User: The target is Ribonuclease VapC: MSRVFIDTNVPMYAAGKSHHLKEPCQRIILAIAKGELNAVTDTEVFQEILYRYLHLGERKKGFQVFDHFYRLMAGNVLAVEEEDIWKARQLAEQNARLSLRDLFHLAVMFRHNITKIVTADKDFDSVPEIQRIDPLTFS
The starting design is a 69-residue minibinder: DSVHREMLRRAVERAIRRLRRESDLSPDTIDSIERYFMSKLDDPAFDADNPTQRRNFLSLLQMLSGIDQ

Predicted starting complex, target first:
């Protein structure tokens, strides 16, 4: 079963307020817990969770989402390494749509030969080597 | 059954009642969540007396049923 990268918006929607992506993302979280996905993520996702919730003034929720997702993903959190910085720099020259954090995720994915990502961010459709799995169509 | 297993069962029952009463989740999704946690409690590999396993169980339950208010 090939590995699938889980993007930051998945745990955030699953734990978030009412939103049309909440239930799809909760079903993804449950599928990970059941072992139905060979799910990985990276250390940058956890920095993103803290940054985004602290910026929203939602410190308690930010710590809760961080802790819950960390416990779910423990043992499957990939490091961002020095060589990923170089790769992200090169990717930035070729891709103007993805955020810098998304370019780091992509660099980690390439180094680990991971070609699938679960994300609501349609900008990953601009990367031909990557199959984006939209939470809305996940089954 | 240990005291911790019964505590976890009661926590699942409370969480599921809350989801059915208060959430926008479909009945099928709530049923899937309930089945996962109830089957986990009956899984011989699950040790309710292990504090790490208990914490991970409750953590996932809270994530799927609502972050602490």
């Amino acid at each position: 079963m090939s590995r699938v990268f889980i993007d930051t918006n998945v745990p955030m929607y699953a734990a978030g307020k009412s939103h049309h992506l909440k239930e799809p993302c909760q079903r993804i979280i449950l599928a990970i817990a059941k072992g139905e996905l060979n799910a990985v993520t990276d250390t940058e996702v956890f920095q993103e969770i803290l940054y985004r919730y602290l910026h929203l003034g939602e410190r308690k929720k930010g710590f809760q989402v961080f802790d819950h997702f960390y416990r779910l993903m423990a043992g499957n959190v990939l490091a961002v390494e020095e060589e990923d910085i170089w790769k992200a720099r090169q990717l930035a020259e070729q891709n103007a749509r993805l955020s810098l954090r998304d370019l780091f995720h992509l660099a980690v994915m390439f180094r680990h030969n991971i070609t699938k990502i679960v994300t609501a961010d349609k900008d990953f459709d601009s990367v031909p080597e990557i199959q984006r799995i939209d939470p809305l169509t996940f089954s | 059954d240990s005291v911790h297993r019964e505590m976890l069962r009661r926590a699942v029952e409370r969480a599921i009642r809350r989801l059915r009463r208060e959430s926008d989740l479909s009945p099928d999704t709530i049923d899937s969540i309930e089945r996962y946690f109830m089957s986990k409690l009956d899984d011989p590999a699950f040790d309710a007396d292990n504090p790490t396993q208990r914490r991970n169980f409750l953590s996932l339950l809270q994530m799927l049923s609502g972050i602490d208010q």

Expert: All the structures and binding changes that follow are computed predictions, not measurements.

User: What does M63N do in the binder's third helix?

Expert: The modelled interaction gets much weaker, so the starting design remains the incumbent. M63 lies against the target's P11, I29, H68 and F69, whereas asparagine reaches only H68. The binder's S59 also trades its hydrogen bonds to target H68 for one to R71. A short, polar side chain probably leaves this largely hydrophobic patch poorly covered.

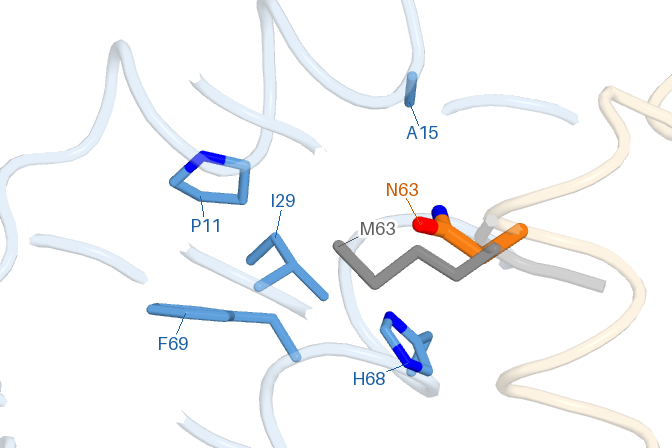
M63N beside target P11, I29, H68 and F69, with the old side chain in gray, the new one in orange and target residues in blue. In every panel, a dashed line is a polar contact in that particular model; some don't hold up in repeat predictions, and the text doesn't count them.

User: And M63Q at the same position?

Expert: It ranks worse, and methionine stays. Glutamine, one carbon longer than asparagine, keeps contact with the target's I29 and H68 but loses P11 and F69. Its length is close to methionine's, which suggests that the polar tip is what suits this patch badly.

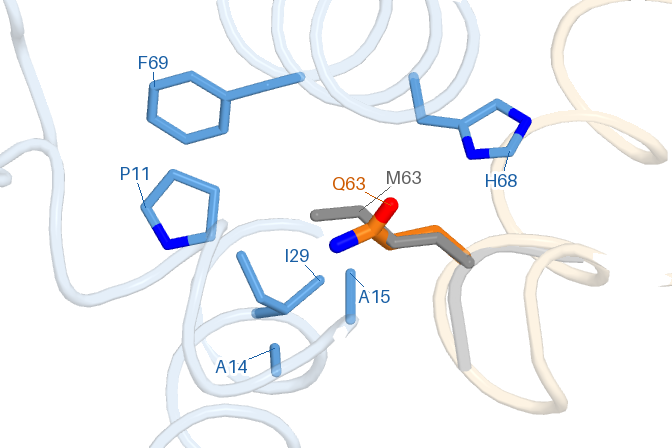
M63Q with target P11, A14, A15, I29, H68 and F69.

User: What about S59N, one helical turn earlier?

Expert: That is a large predicted loss, and the incumbent stands. S59 hydrogen-bonds to the target's H68, with both side chain and backbone involved. Asparagine loses those bonds and only grazes H68 and R71. Nearby binder residues pick up contacts, but Q62 comes away from H68. The larger side chain may disturb a close fit between the helices.

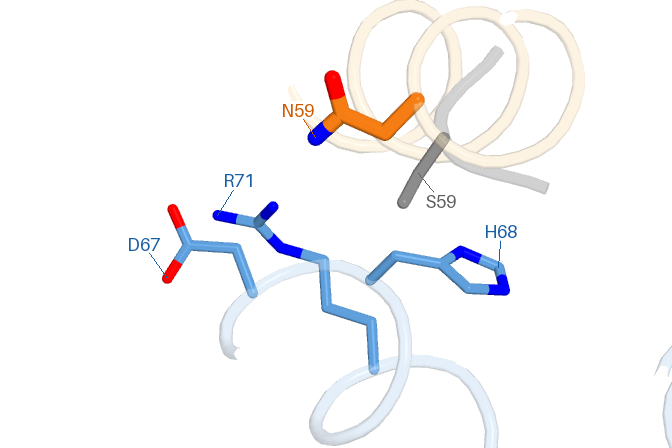
S59N with target D67, H68 and R71.

User: How does M63F fare?

Expert: The modelled interaction gets stronger, and this design becomes the incumbent. Phenylalanine keeps methionine's contacts with the target's P11, I29, H68 and F69 and adds A15. A broad, nonpolar ring plausibly fills the patch more completely, consistent with the losses from both polar replacements.

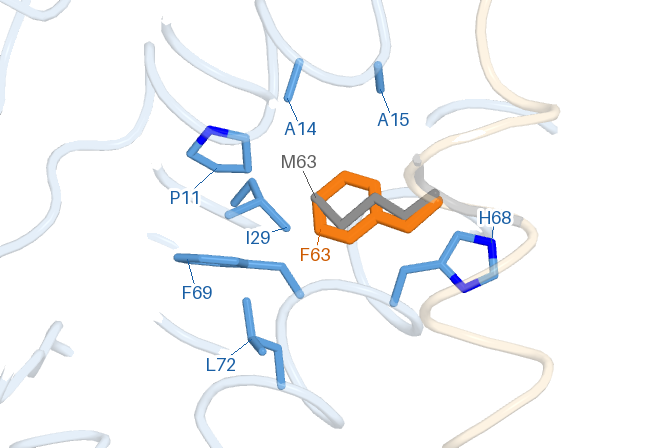
M63F with target P11, A14, A15, I29, H68, F69 and L72.

User: What happens with L25Y, in the loop before the binder's second helix?

Expert: It is predicted to destabilize the complex, so leucine stays. L25 rests on the target's E23 and Q26. Tyrosine keeps both, reaches K22 and hydrogen-bonds to Q26. Meanwhile the binder's F63 gains a backbone hydrogen bond to target Q26 and loses A15. The bulkier ring may shift how the binder sits, but the contacts do not clearly explain the loss.

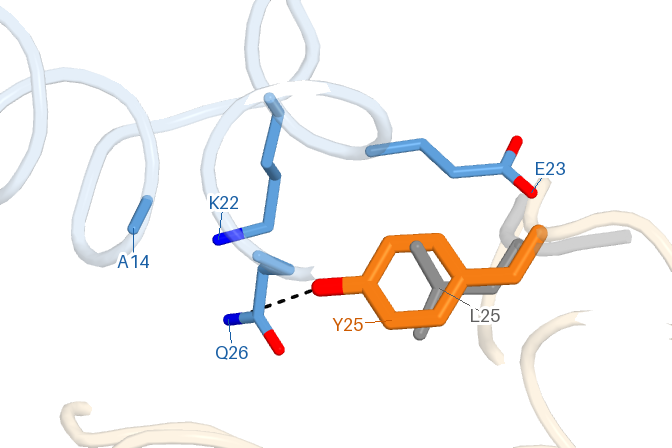
L25Y with target A14, K22, E23 and Q26.

User: What does the charge reversal R55E do in the third helix?

Expert: The ranking hardly moves, and the incumbent is kept. R55 lies against the target's R71, placing positive charges close together. Glutamate forms a salt bridge there instead, and the binder's N56 gains a hydrogen bond to the same arginine. That looks favorable on paper, but competition from water may leave the pairing worth little.

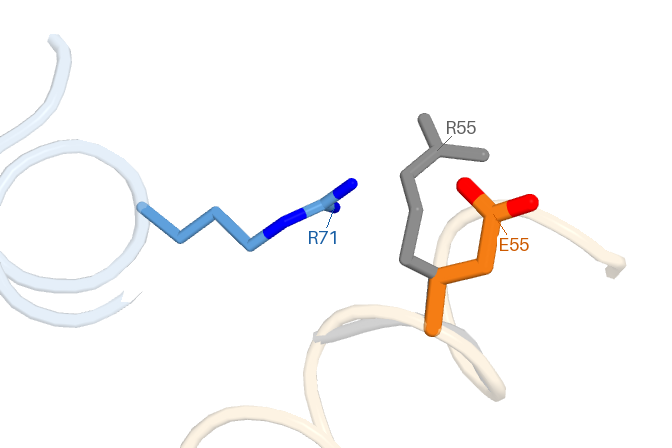
R55E with target R71.

User: And T29F, in the binder's second helix?

Expert: This is a predicted gain, and the new incumbent carries both F29 and F63. T29 hydrogen-bonds to the target's E23 and R27. Phenylalanine gives up those bonds but lies across E23, Q26, R27 and L30. The binder's D28 gains a salt bridge to target R27, though it also comes near the like-charged E23, and F63 loses A15. The likely benefit is that the ring covers the leucine and the carbon stems of the polar side chains, perhaps with help from the salt bridge.

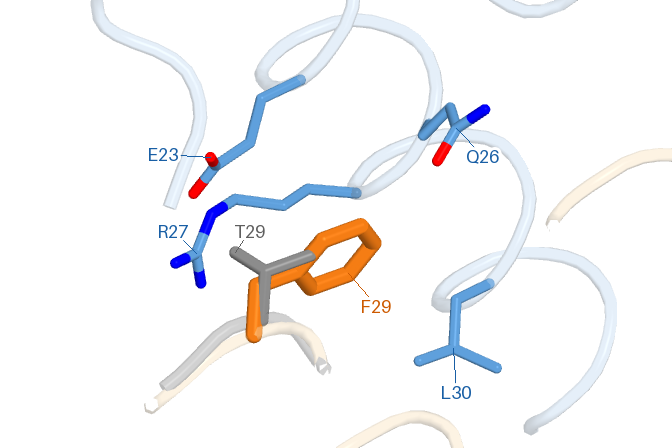
T29F with target E23, Q26, R27 and L30.

User: What about Q69K, at the binder's C-terminus?

Expert: The design ranks about the same, so the mutation is not carried forward. Neither glutamine nor lysine makes a lasting contact with the target, and the added charge seems to have no partner.

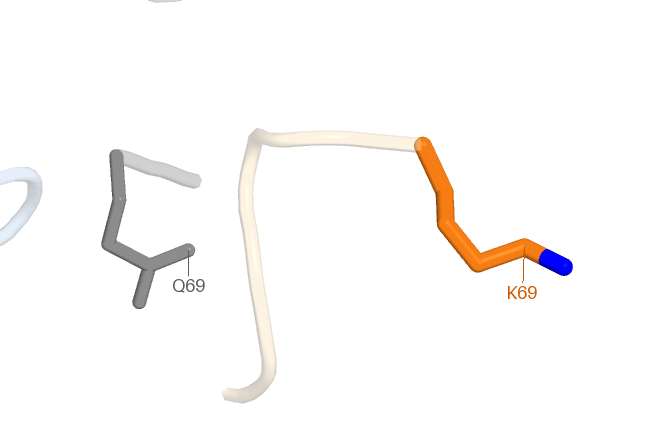
Q69K with the old binder laid onto the new pose and no target residue close enough to draw.

User: How does I67V do in the same tail?

Expert: The modelled interaction is essentially unchanged, and isoleucine stays. In the incumbent, I67 touches the target's A15, K61 and H68. The shorter valine holds none of these steadily, while the binder's F63 regains A15. The tail's packing therefore appears to contribute little.

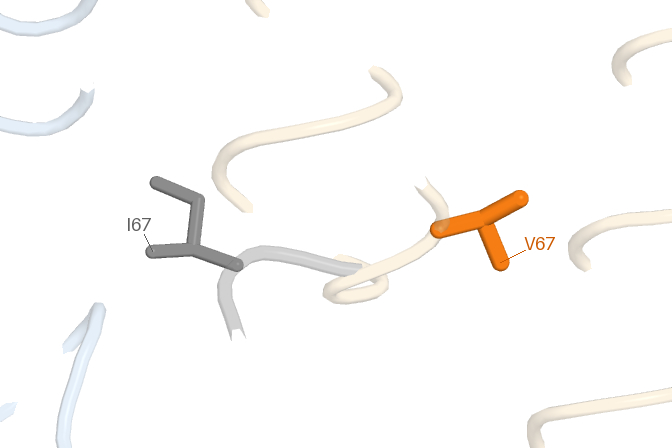
I67V with the old binder laid onto the new pose and no target residue near enough to show.

User: What does S59H do?

Expert: It ranks worse than the incumbent and is dropped. Histidine keeps serine's hydrogen bonding to the target's H68, adds a bond to R71 and presses against D67, H68 and R71. Elsewhere, the binder's F63 regains target A15 and I67 loses K61. Missing hydrogen bonds cannot explain this result. Since asparagine also loses here, the simplest inference is that the position prefers a small side chain.

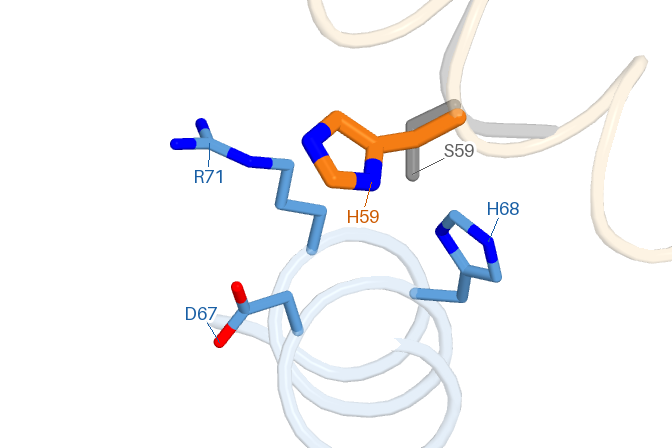
S59H with target D67, H68 and R71.

User: And R55K?

Expert: There is no clear predicted change, so arginine remains. Lysine, like arginine, sits against the target's R71 with a like charge. The binder's N56, F63 and I67 gain contacts with target R71, A15 and Q64, respectively, to no evident benefit. Taken with R55E, this suggests that charge matters little at this position.

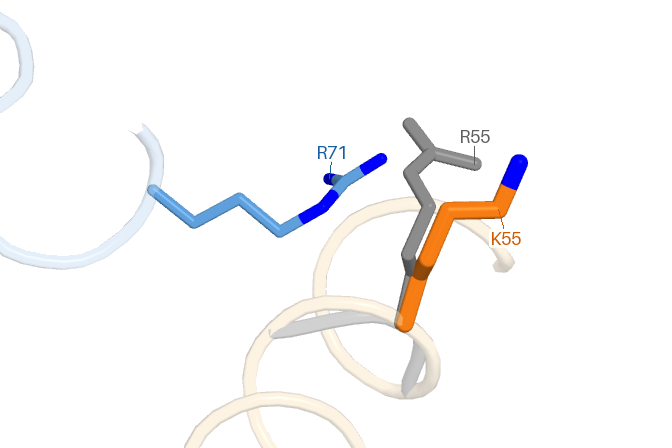
R55K with target R71.

User: What happens with D24L, in the binder's loop?

Expert: It ranks level with the incumbent, which stays in place. D24 hydrogen-bonds to the target's S18, while leucine only brushes S18 and E23. Losing the bond has no apparent cost, so it is probably a peripheral contact.

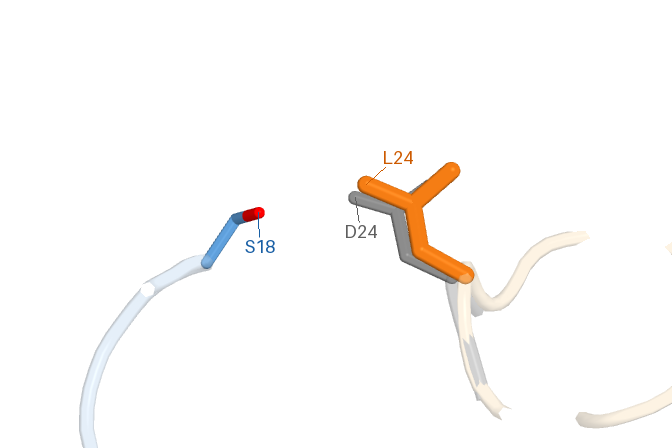
D24L with target S18.

User: How about D68N in the tail?

Expert: The predicted stability of the complex holds steady, and the mutation is not adopted. D68 makes only glancing contact with the target's K61, and asparagine has no consistent partner. Any attraction between the aspartate and that lysine seems too loose to matter.

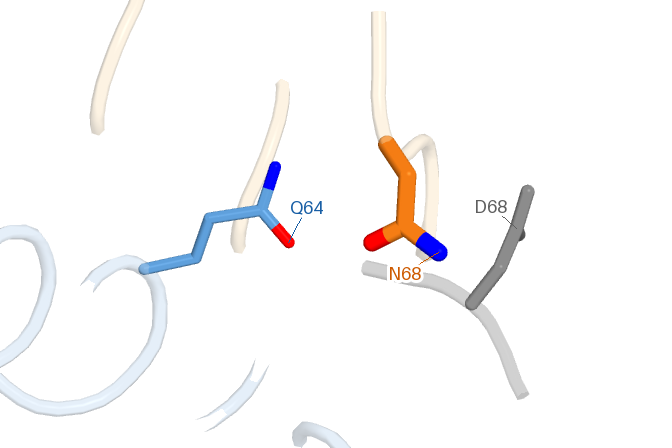
D68N near target Q64, with the old binder laid onto the new pose.

User: What does Y36L do in the second helix?

Expert: The modelled interaction weakens, so tyrosine is kept. Y36 spans the target's L30, A33 and K34, but leucine reaches only L30. The binder's L64 also loses target L30, and I67 loses K61. Being hydrophobic is apparently not enough here, and the ring's reach along the target helix is probably what counts.

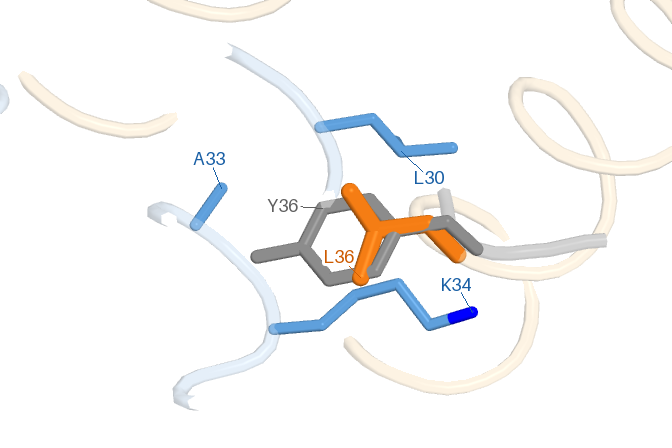
Y36L with target L30, A33 and K34.

User: And L64Y, in the third helix?

Expert: It ranks far worse, and the incumbent is unchanged. L64 nestles against the target's Q26, I29 and L30, with a backbone hydrogen bond to Q26. Tyrosine hydrogen-bonds to the backbone of Q26 and L30 but loses I29. The binder's L60 comes off target A33, and F63 loses F69 while gaining A14 and A15. The ring is probably too large for this spot and pushes its neighbors out of position.

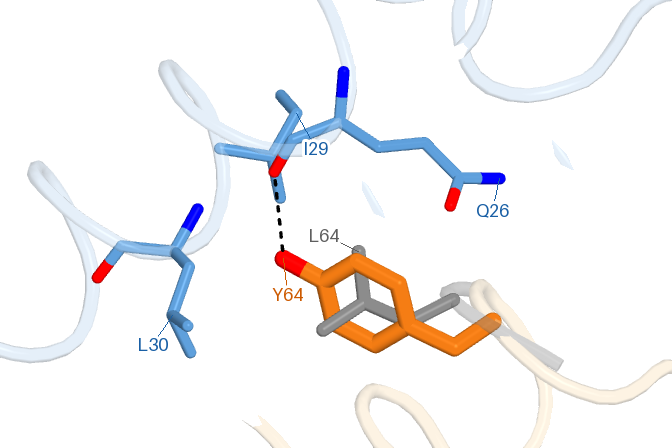
L64Y with target Q26, I29 and L30.

User: What about A11R, in the binder's first helix?

Expert: It brings neither a predicted gain nor a loss, and alanine stays. Neither side chain engages the target in a sustained way, so the position appears to lie outside the interface.

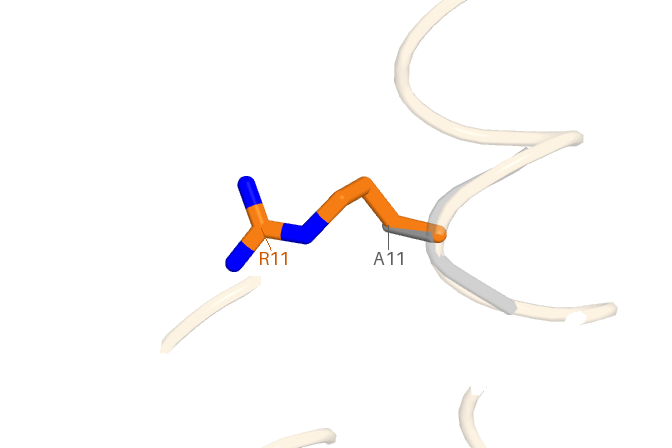
A11R, with no target residue close enough to draw.

User: How does F63Q fare?

Expert: This is a predicted loss, so F63 is retained. Glutamine keeps the target's I29 and H68 but gives up P11 and F69, just as it does when replacing methionine. The binder's Q62 also loses target H68. The patch seems to favor a large nonpolar side chain whether the binder has T29 or F29.

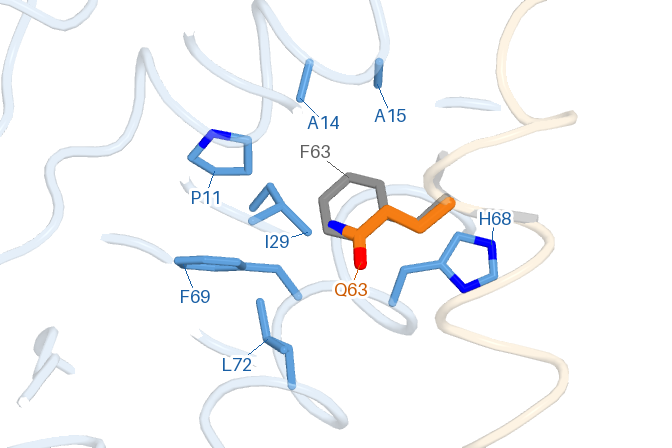
F63Q with target P11, A14, A15, I29, H68, F69 and L72.

User: And S26N, in the binder's loop?

Expert: The ranking is about even, and serine stays. In the incumbent, S26 hydrogen-bonds to the target's E23 and R27, with a further backbone bond to E23. Asparagine keeps only the backbone bond, which suggests that the side-chain bonds are dispensable.

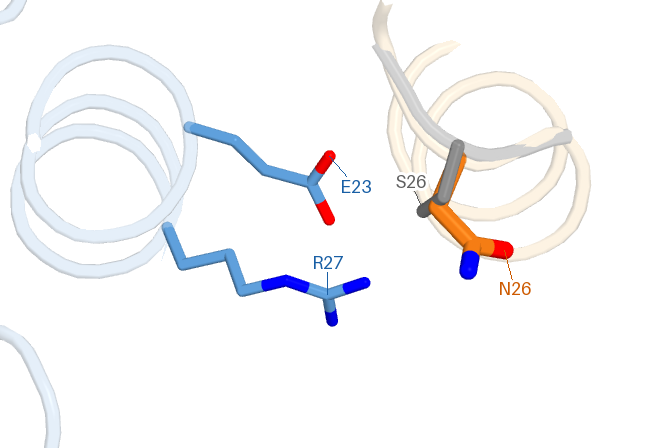
S26N with target E23 and R27.

User: Which design is best overall?

Expert: The incumbent with M63F and T29F, which ranks far better than the starting design and has a confidently predicted interface.
Its sequence is: DSVHREMLRRAVERAIRRLRRESDLSPDFIDSIERYFMSKLDDPAFDADNPTQRRNFLSLLQFLSGIDQ

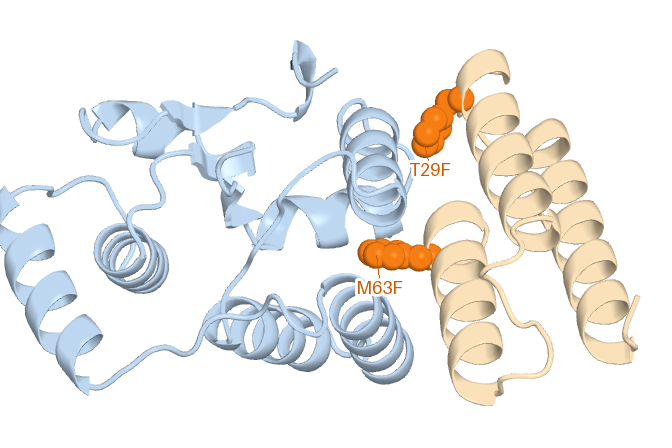
The whole final complex, with the target in pale blue, the binder in pale orange and the side chains that differ from the start as orange spheres.

User: What does this target want from a binder?

Expert: The predictions favor well-fitted nonpolar packing on the target's helices. Binder position 63 does best with phenylalanine against target P11, I29, H68 and F69. Position 29 favors a ring across target E23, Q26, R27 and L30, and position 36 favors tyrosine's reach over target L30, A33 and K34. Elsewhere, smaller appears better: the binder's L64 and L25 both outrank tyrosine, and S59, bonded to target H68, outranks asparagine and histidine.

The predictions argue against polar amides at binder position 63, extra bulk at 25, 59 or 64, and shortening 36 to leucine. They are largely indifferent to the mutations tried at binder positions 11, 24, 26, 55 and 67 to 69. An added hydrogen bond or salt bridge does not by itself assure a predicted gain, and how well the side chain fits appears to matter more.